User: The target is YOR238W, an uncharacterized protein from Saccharomyces cerevisiae: MDEKVELILVPCHSIWKSSSHPSDNSVNLGQLPEYWHLAPFQYEGNDHLAFIKHGLTAIKLLLQRFDTATVIFSGSQTKKEAGAISEAQSYYFLFEKLIRYVMSNDNIDVPNFDNELRLLLKEVKNLLSSQNVNVDELFYGGSITTEEFSLDSFDNLIYSIYRFEEVNKKFPQKITIIGFAFKMPRFISCHAKAIDYPQSNITYIGIDPKPANYNQTQLSKYYDDLVQMEDKNALSLFSSDWYATKDRLLTKKRSRNPFNRTAPYAQNIFCKENGKRIEGIEDDEEYFETKIKCKMPWSSPRQ

The starting binder is a nanobody: QLQLVESGGGLVQAGGSLRLSCTASGSDYVMGWFRQGPGKEREFVASISWSGGSTYYADSVKGRFTISRDNAKNTLYLQMNSLKSEDTAVYYCAAGEWYSDLSYDYWGKGTRVTVSS

Backbone model:
């Protein structure tokens, strides 16, 4: 009996529009920005292609570690204009459609995929074929699932840990996060530390957005600005509000919940018995020292 | 809190031009234009990096519309040329904090553009 020990976490960043179809009878596989509910900042870097790269990388790793890993797409119902569909569920639908597409077609050269994404899709197809993978078992057998209550990157981590336990009846011994490379410091240096997750047991695989047709100077400026704004808009805020319970981070979190979703509260210490999130932690270091350090099911026993 | 104020909408004949403006109460945002035609979903029109060096356009407007920004005035522009009846919509200025998972989209109230045949 195989035992699931690894969480492969994909933080989601948008909602795929499954009902969108171009007039030219092509298939919607998420390849165009208009197939997504994108924010203004997500167009320059072709962020939608990075979303697909994140999910395909997760599926590639799962195929290499099928007996021991679970993939979780993580993200809530964050867009009023999209209706009551979560980011995570939209990713699940997209990747099931995409995997079935590549298994049903000899020509998988999808228009508007960039070269890196085309190569990745080919690798995934080769793994599916060489391992004789049953796609129904892959998607409906419990190896890929969703976490649909997260409203920020802290939630992506902590809620997916509890979702993994809900599905597998144990906490993950190892976590691999697949997301934007520029976000790695907030996940590893802030979130994982804030919940006492052992640093030796967590890995980050980063895939950044890629603007089309930029020369080297334009690319360097784009990535410099990206890192600068990540620090200003996220990393520095989490450094002074570890659990996102106050001030700007709490206000932003609330604004991403237009459908008033209440997170599961069973074993999750960051939720109250009524399912509402804990708010207003005044002294994050004291909270960590008294409530978290060496006290989580995943805390290292060799302190 | 970022405030966005659009102006420059109006009635114009097909083939004509209009220039939309959007004044922001702050800086350091990626900005863009969206539109919503009668009975249609809101759709993307154009976006520009905060440095002004990079632009992106929807296929339906490429070659006809030009987005630009003046950082000294915190103002975003949309020059619309060769207007068609299909361009009739309420045009919204939008801005977002760059690459926060907690990103919150800021939207103006919109300015109406009507293209008569």
């Amino acid at each position: 009996m195989d035992e699931k020990v690894e969480l492969i976490l994909v933080p989601c960043h948008s909602i795929w529009k499954s009902s969108s179809h171009p007039s030219d009878n092509s298939v919607n596989l998420g390849q165009l920005p208009e197939y997504w509910h994108l924010a203004p900042f997500q167009y320059e870097g072709n962020d939608h292609l990075a979303f697909i790269k994140h999910g395909l990388t997760a599926i590639k790793l799962l195929l290499q570690r099928f007996d021991t890993a679970t993939v979780i797409f993580s993200g809530s119902q964050t867009k009023k204009e999209a209706g009551a569909i979560s980011e995570a569920q939209s990713y699940y639908f997209l990747f099931e459609k995409l995997i079935r597409y590549v298994m049903s077609n000899d020509n998988i050269d999808v228009p508007n995929f960039d070269n890196e994404l085309r190569l990745l899709l080919k690798e995934v197809k080769n793994l599916l074929s060489s391992q004789n993978v049953n796609v129904d078992e892959l998607f409906y057998g419990g190896s890929i699932t969703t976490e649909e209550f997260s409203l920020d990157s802290f939630d992506n981590l902590i809620y997916s840990i509890y979702r993994f336990e809900e599905v597998n009846k144990k906490f993950p011994q190892k976590i691999t996060i697949i997301g934007f490379a520029f976000k790695m410091p907030r996940f590893i240096s802030c979130h994982a530390k804030a919940i006492d997750y052992p640093q030796s047991n967590i890995t980050y695989i980063g895939i950044d957005p890629k603007p089309a047709n930029y020369n080297q100077t334009q690319l360097s400026k784009y990535y410099d600005d990206l890192v600068q704004m990540e620090d200003k808009n996220a990393l520095s805020l989490f450094s002074s509000d570890w659990y996102a319970t106050k001030d700007r981070l709490l206000t932003k979190k609330r604004s991403r919940n237009p459908f008033n979703r209440t997170a599961p509260y069973a074993q999750n210490i960051f939720c109250k018995e009524n399912g509402k999130r804990i708010e207003g932690i005044e002294d994050d270091e004291e909270y960590f020292e008294t409530k978290i350090k060496c006290k989580m099911p995943w805390s290292s026993p060799r302190q | 809190q970022l405030q966005l104020v659009e102006s420059g909408g109006g009635l114009v004949q097909a083939g004509g031009s209009l220039r939309l403006s959007c004044t922001a109460s702050g800086s350091d945002y990626v900005m863009g234009w969206f539109r919503q035609g009668p009975g249609k979903e809101r759709e993307f029109v154009a976006s520009i990096s905060w440095s002004g060096g990079s632009t992106y356009y929807a296929d339906s407007v490429k070659g006809r519309f030009t987005i630009s920004r003046d950082n000294a005035k915190n103002t975003l522009y949309l020059q619309m040329n060769s207007l068609k009846s299909e361009d009739t919509a309420v045009y919204y200025c939008a801005a977002g904090e760059w690459y926060s998972d907690l990103s919150y989209d800021y939207w103006g109230k919109g300015t109406r553009v009507t293209v008569s045949s």

Where do they meet?

Model: The binder covers the target's Pro40, Phe41 and Tyr43, and its CDR3 loop reaches a hydrophobic patch around the target's Leu226 and Met229, with salt bridges nearby. Numbering is sequential along each chain, not an antibody scheme. All structures and outcomes here are computed, not measured in an assay.

User: If we put threonine in place of the binder's Gly26 and alanine in place of Val30, do we lose affinity?

Model: No, predicted affinity is kept. Position 26 makes no stable contact, and Ala30 keeps the target's Phe41 while losing Pro40. Only improvements carry forward, so the start remains the running best.

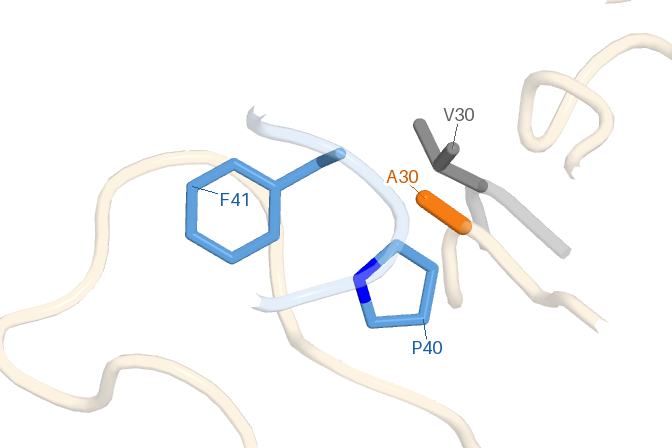
Alanine in place of Val30 by the target's Pro40 and Phe41, with the old side chain gray, the new orange and the target blue. Only one of the repeated predictions is pictured each time, with dashes for its possible hydrogen bonds; the discussion ignores those that don't recur across predictions.

User: What's the binding outcome of threonine in place of Ser27 with alanine in place of Val30?

Model: No meaningful shift is predicted. Neither residue at 27 engages the target steadily, and Ala30 again holds only the target's Phe41.

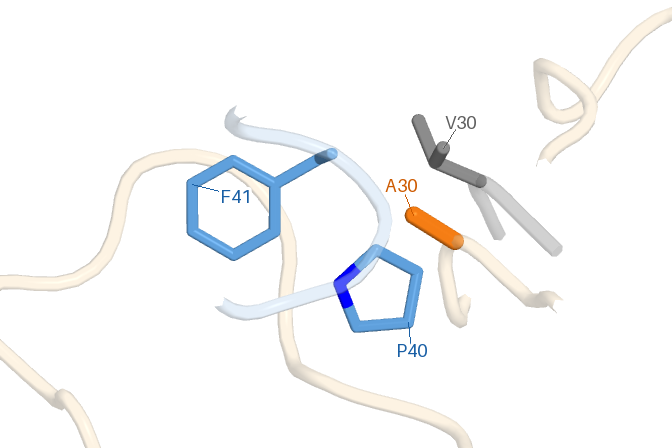
Alanine in place of Val30, with the target's Pro40 and Phe41.

User: Does the variant with alanine in place of Val30 and arginine in place of Ala95 bind less well than the running best?

Model: No, just as well in the prediction. Ala30 retains the target's Pro40 and Phe41. Ala95 only grazes that proline, and arginine finds no lasting partner.

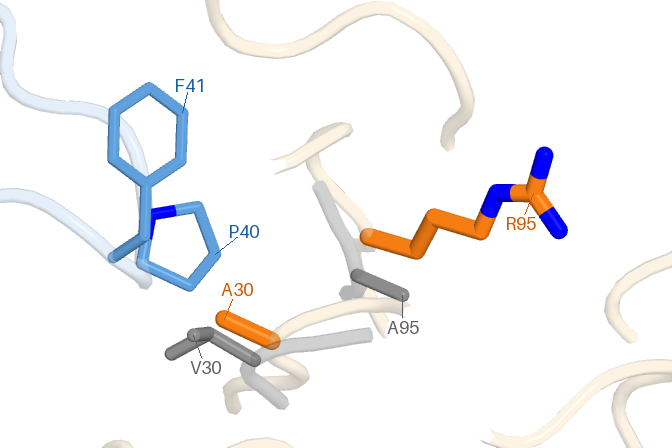
Alanine at 30 and arginine at 95, with the target's Pro40 and Phe41.

User: Does tyrosine in place of Ser47, with arginine in place of Ser54, do anything to binding at all?

Model: Yes, it strengthens predicted binding, giving a new running best. Ser47 hardly reaches the target, whereas the tyrosine ring lies against its Pro40, Phe41 and Glu44. Arg54 replaces a hydrogen bond to the target's Glu44 with salt bridges to Glu44 and Asp225, and rests on Tyr222. Fuller packing and complementary charge probably help, though this trial cannot separate them.

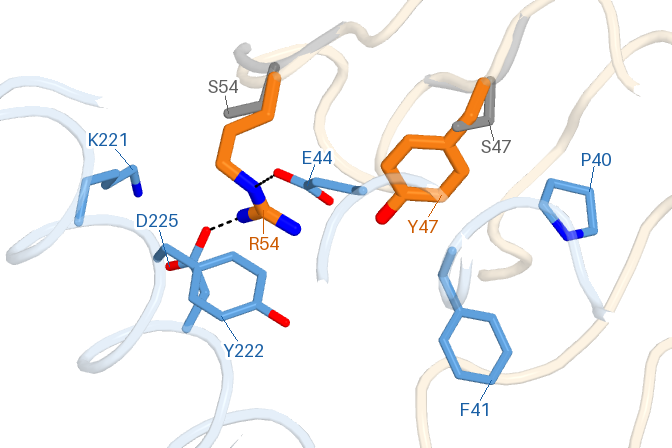
Tyrosine at 47 and arginine at 54 by the target's Pro40, Glu44 and Asp225, with the old binder overlaid on the new pose.

User: Which direction does affinity move with threonine in place of Val30 and serine in place of both Tyr47 and Arg54?

Model: Downward, as computed. Thr30 meets the target's Pro40 and Phe41, but apparently cannot make up for the lost ring packing and salt bridges.

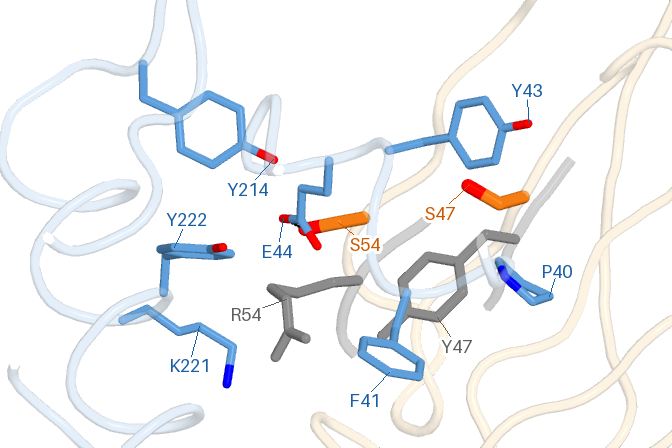
Serines at 47 and 54, with the target's Pro40, Tyr43 and Glu44.

User: If we put alanine in place of both Val30 and Tyr47, and serine in place of Arg54, do we lose affinity?

Model: Yes, predicted affinity falls. Ala30 touches the target's Phe41, Ala47 keeps only its Pro40, and Ser54 cannot form the salt bridges. Tyr47 and Arg54 stay.

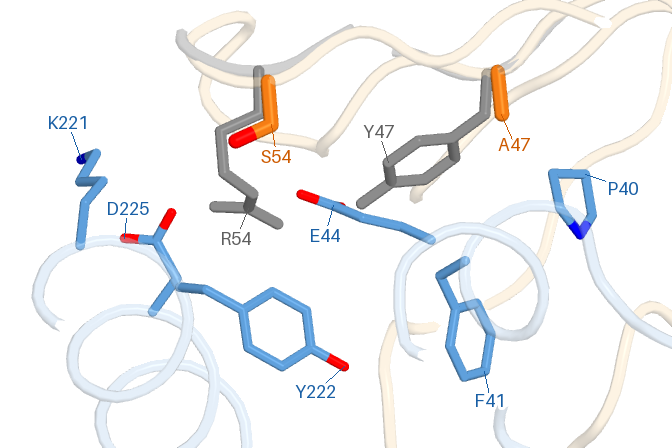
Alanine at 47 and serine at 54, with the target's Pro40, Glu44 and Asp225.

User: What's the binding outcome of threonine in place of Leu102?

Model: No meaningful shift is expected. A faint contact with the target's Arg256 becomes a hydrogen bond from the binder's backbone, without evident benefit.

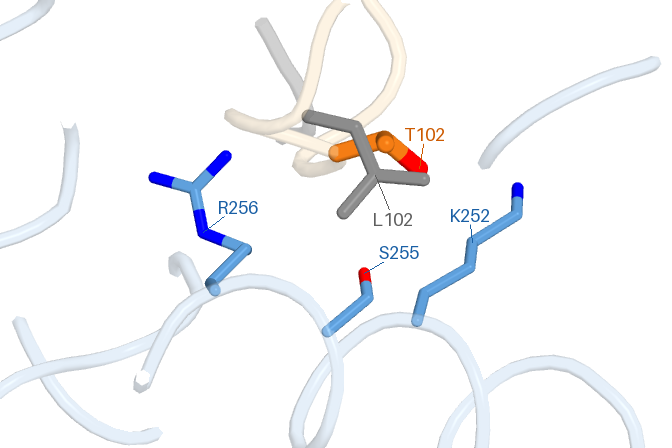
Threonine in place of Leu102, with the target's Lys252, Ser255 and Arg256.

User: Does the variant with alanine in place of Val30 and methionine in place of Tyr104 bind less well?

Model: No, it is predicted to bind slightly better and becomes the running best. Position 30 skims the target's Phe41 either way, while 104 moves from the target's Ala39 and Pro40 to Ser255. These contacts don't explain the small gain.

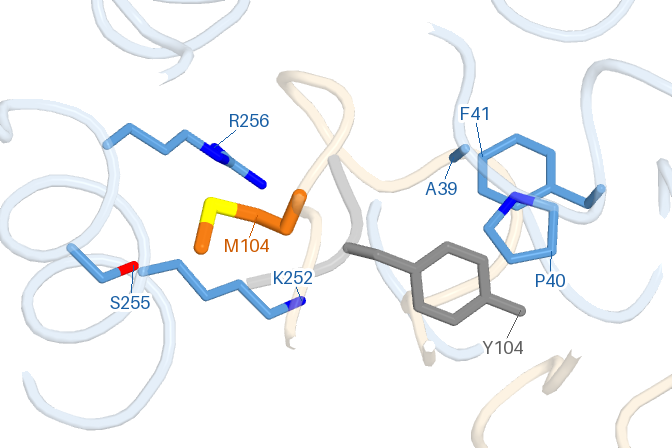
Methionine in place of Tyr104, with the target's Ala39, Pro40 and Ser255.

User: Does threonine in place of Leu102, with tyrosine in place of Met104, do anything to binding?

Model: Not really, it's predicted to be neutral. Position 102 leaves the target's Leu151, Asp152 and Arg256 for hydrogen bonds with His13, Lys79 and Glu87. Position 104 trades the target's Ser255 for Lys79, Lys80 and Pro258. The exchanges may simply balance.

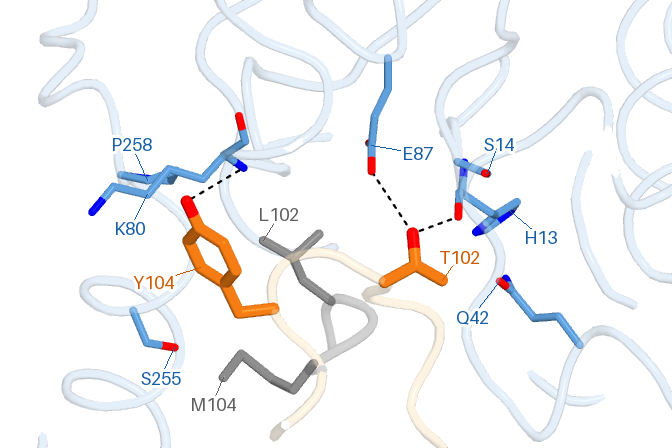
Threonine at 102 and tyrosine at 104 by the target's His13, Lys80 and Glu87, with the old binder overlaid on the new pose.

User: Which direction does affinity move with proline in place of Trp98 and threonine in place of Leu102?

Model: Nowhere; modelled affinity stays put. Pro98 gives up the target's Tyr222, Asp225 and Leu226 but keeps Phe41, Met229 and a backbone hydrogen bond to Asn233. Thr102 hydrogen-bonds to the target's Arg256. The binder's Trp50 picks up the target's Asp225, perhaps compensating.

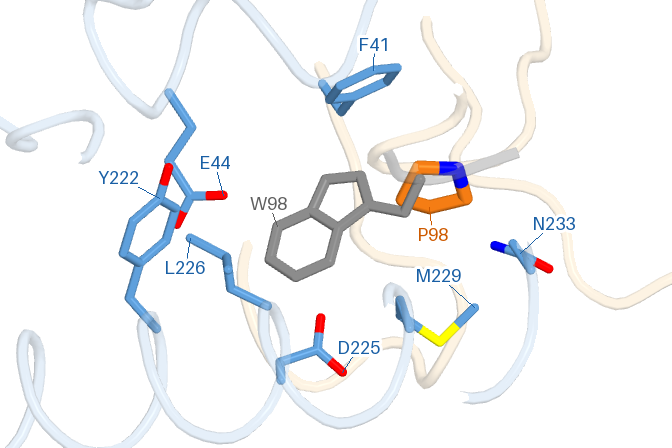
Proline in place of Trp98, with the target's Phe41, Met229 and Asn233.

User: If we put alanine in place of Gly96, proline in place of Trp98, threonine in place of Leu102 and leucine in place of Met104, do we lose affinity?

Model: No, we gain predicted affinity, and all four mutations carry forward. Ala96 adds contact with the target's Phe41, which glycine lacks. Pro98 sits as in the previous trial, Thr102 leans on the target's Arg256, and Leu104 loosens contact with its Ser255. Only Ala96 and Leu104 distinguish this from that neutral variant. Alanine's methyl may fill a gap and steady the loop, but its effect isn't isolated.

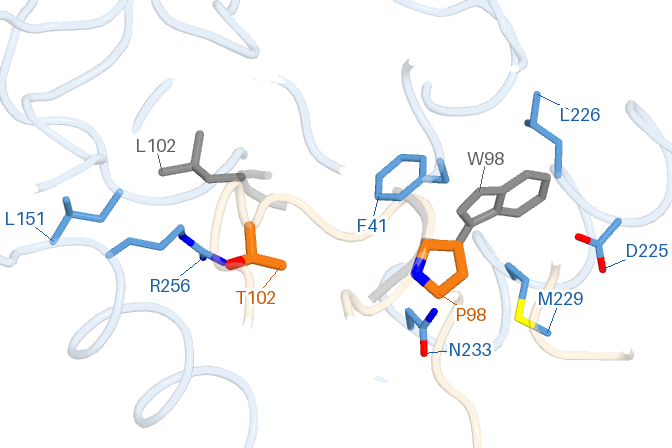
Proline at 98 and threonine at 102, with the target's Phe41, Met229 and Arg256.

User: What's the binding outcome of tryptophan in place of Asp101?

Model: A predicted reduction. Despite lying near the target's acidic Asp152, the aspartate forms salt bridges with its Lys183 and Arg186 and hydrogen bonds with Ser153. Tryptophan instead lies against the target's Thr78, Leu151, Asp152 and Arg256. Bulk seems a poor substitute for that charged network.

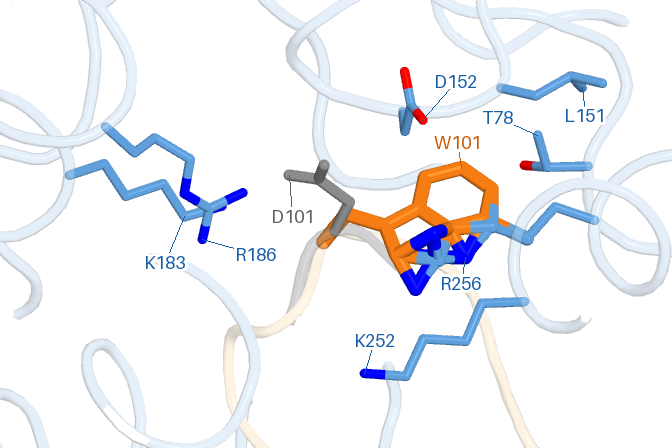
Tryptophan in place of Asp101, with the target's Asp152, Lys183 and Arg186.

User: Does the variant with phenylalanine in place of Pro98 and tyrosine in place of Asp101 bind less well?

Model: Yes, less well by prediction. Phe98 gains the target's Asp225 and Leu226 but loses the bond to Asn233. Tyr101 hydrogen-bonds to the target's Glu87 and Arg256 but forfeits the salt bridges, a likely cause given the previous trial.

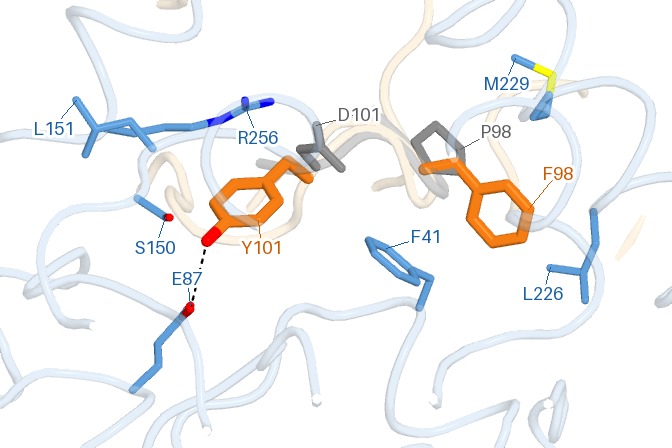
Phenylalanine at 98 and tyrosine at 101, with the target's Phe41, Glu87 and Leu226.

User: Do alanine in place of Ser100, aspartate in place of Ser103 and histidine in place of Tyr106 do anything to binding?

Model: Not really, the computed effect is neutral. Position 100 stays marginal and 106 unengaged. Asp103 gains a salt bridge to the target's Lys79, but the binder's Asp105 loses its own, and the target's nearby Glu87 may repel the new charge.

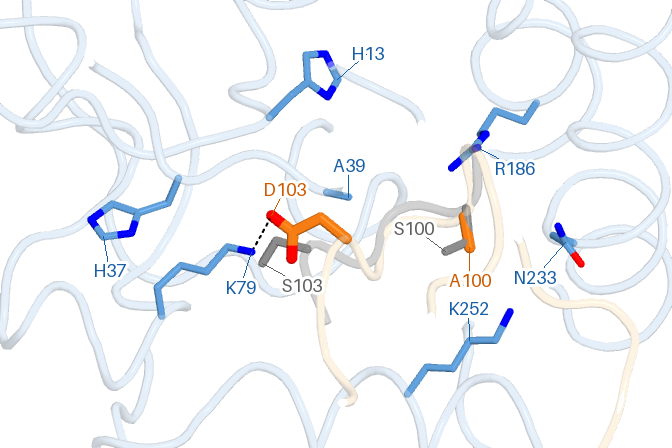
Alanine at 100 and aspartate at 103, with the target's Lys79, Arg186 and Asn233.

User: Which direction does affinity move with phenylalanine in place of Ser27, aspartate in place of Ser103 and valine in place of Tyr106?

Model: Nowhere, as predicted. Positions 27 and 106 have no settled contact before or after. Asp103 touches the target's Phe41 and hydrogen-bonds to Gln42, with no apparent advantage over serine's glancing contacts.

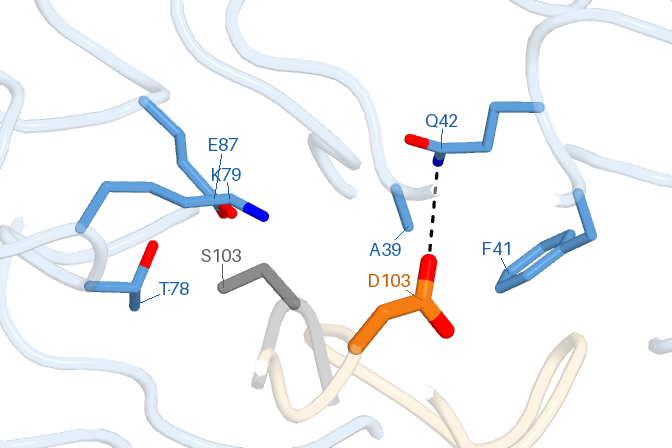
Aspartate in place of Ser103, with the target's Phe41 and Gln42.

User: Which design is best overall?

Model: The one carrying Ala30, Tyr47, Arg54, Ala96, Pro98, Thr102 and Leu104: QLQLVESGGGLVQAGGSLRLSCTASGSDYAMGWFRQGPGKEREFVAYISWSGGRTYYADSVKGRFTISRDNAKNTLYLQMNSLKSEDTAVYYCAAAEPYSDTSLDYWGKGTRVTVSS

It is predicted to bind far better than the start, with moderate confidence in the modelled interface.

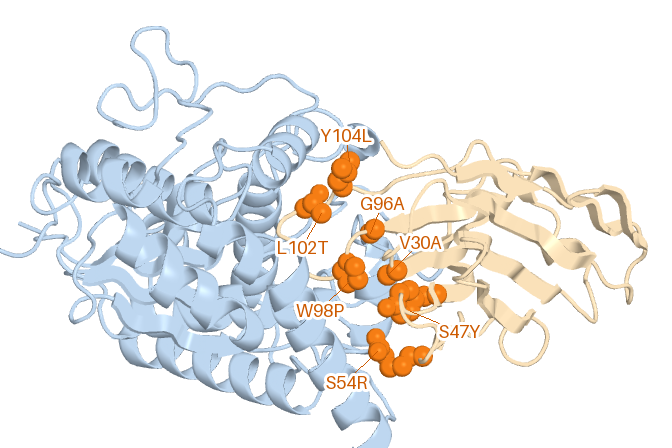
The final complex, with the target pale blue, the binder pale orange and the changed side chains as orange spheres.

User: What does this target want from a binder?

Model: The predictions favor hydrophobic cover over the target's Pro40, Phe41 and Tyr43, flanked by matching charges. In the binder, that means an aromatic ring at 47 together with a positive side chain at 54, facing the target's Glu44 and Asp225. The clearest single preference is aspartate at 101, facing the target's Lys183 and Arg186.

The binder's compact Ala96 and Pro98 join its Tyr99 around the target's Phe41, though their benefit appears only alongside Thr102 and Leu104. Changes at binder positions 26, 27, 95 and 106 find no steady contact and offer little. Avoid shrinking 47 and 54 together, or exchanging the charge at 101 for a bulky aromatic.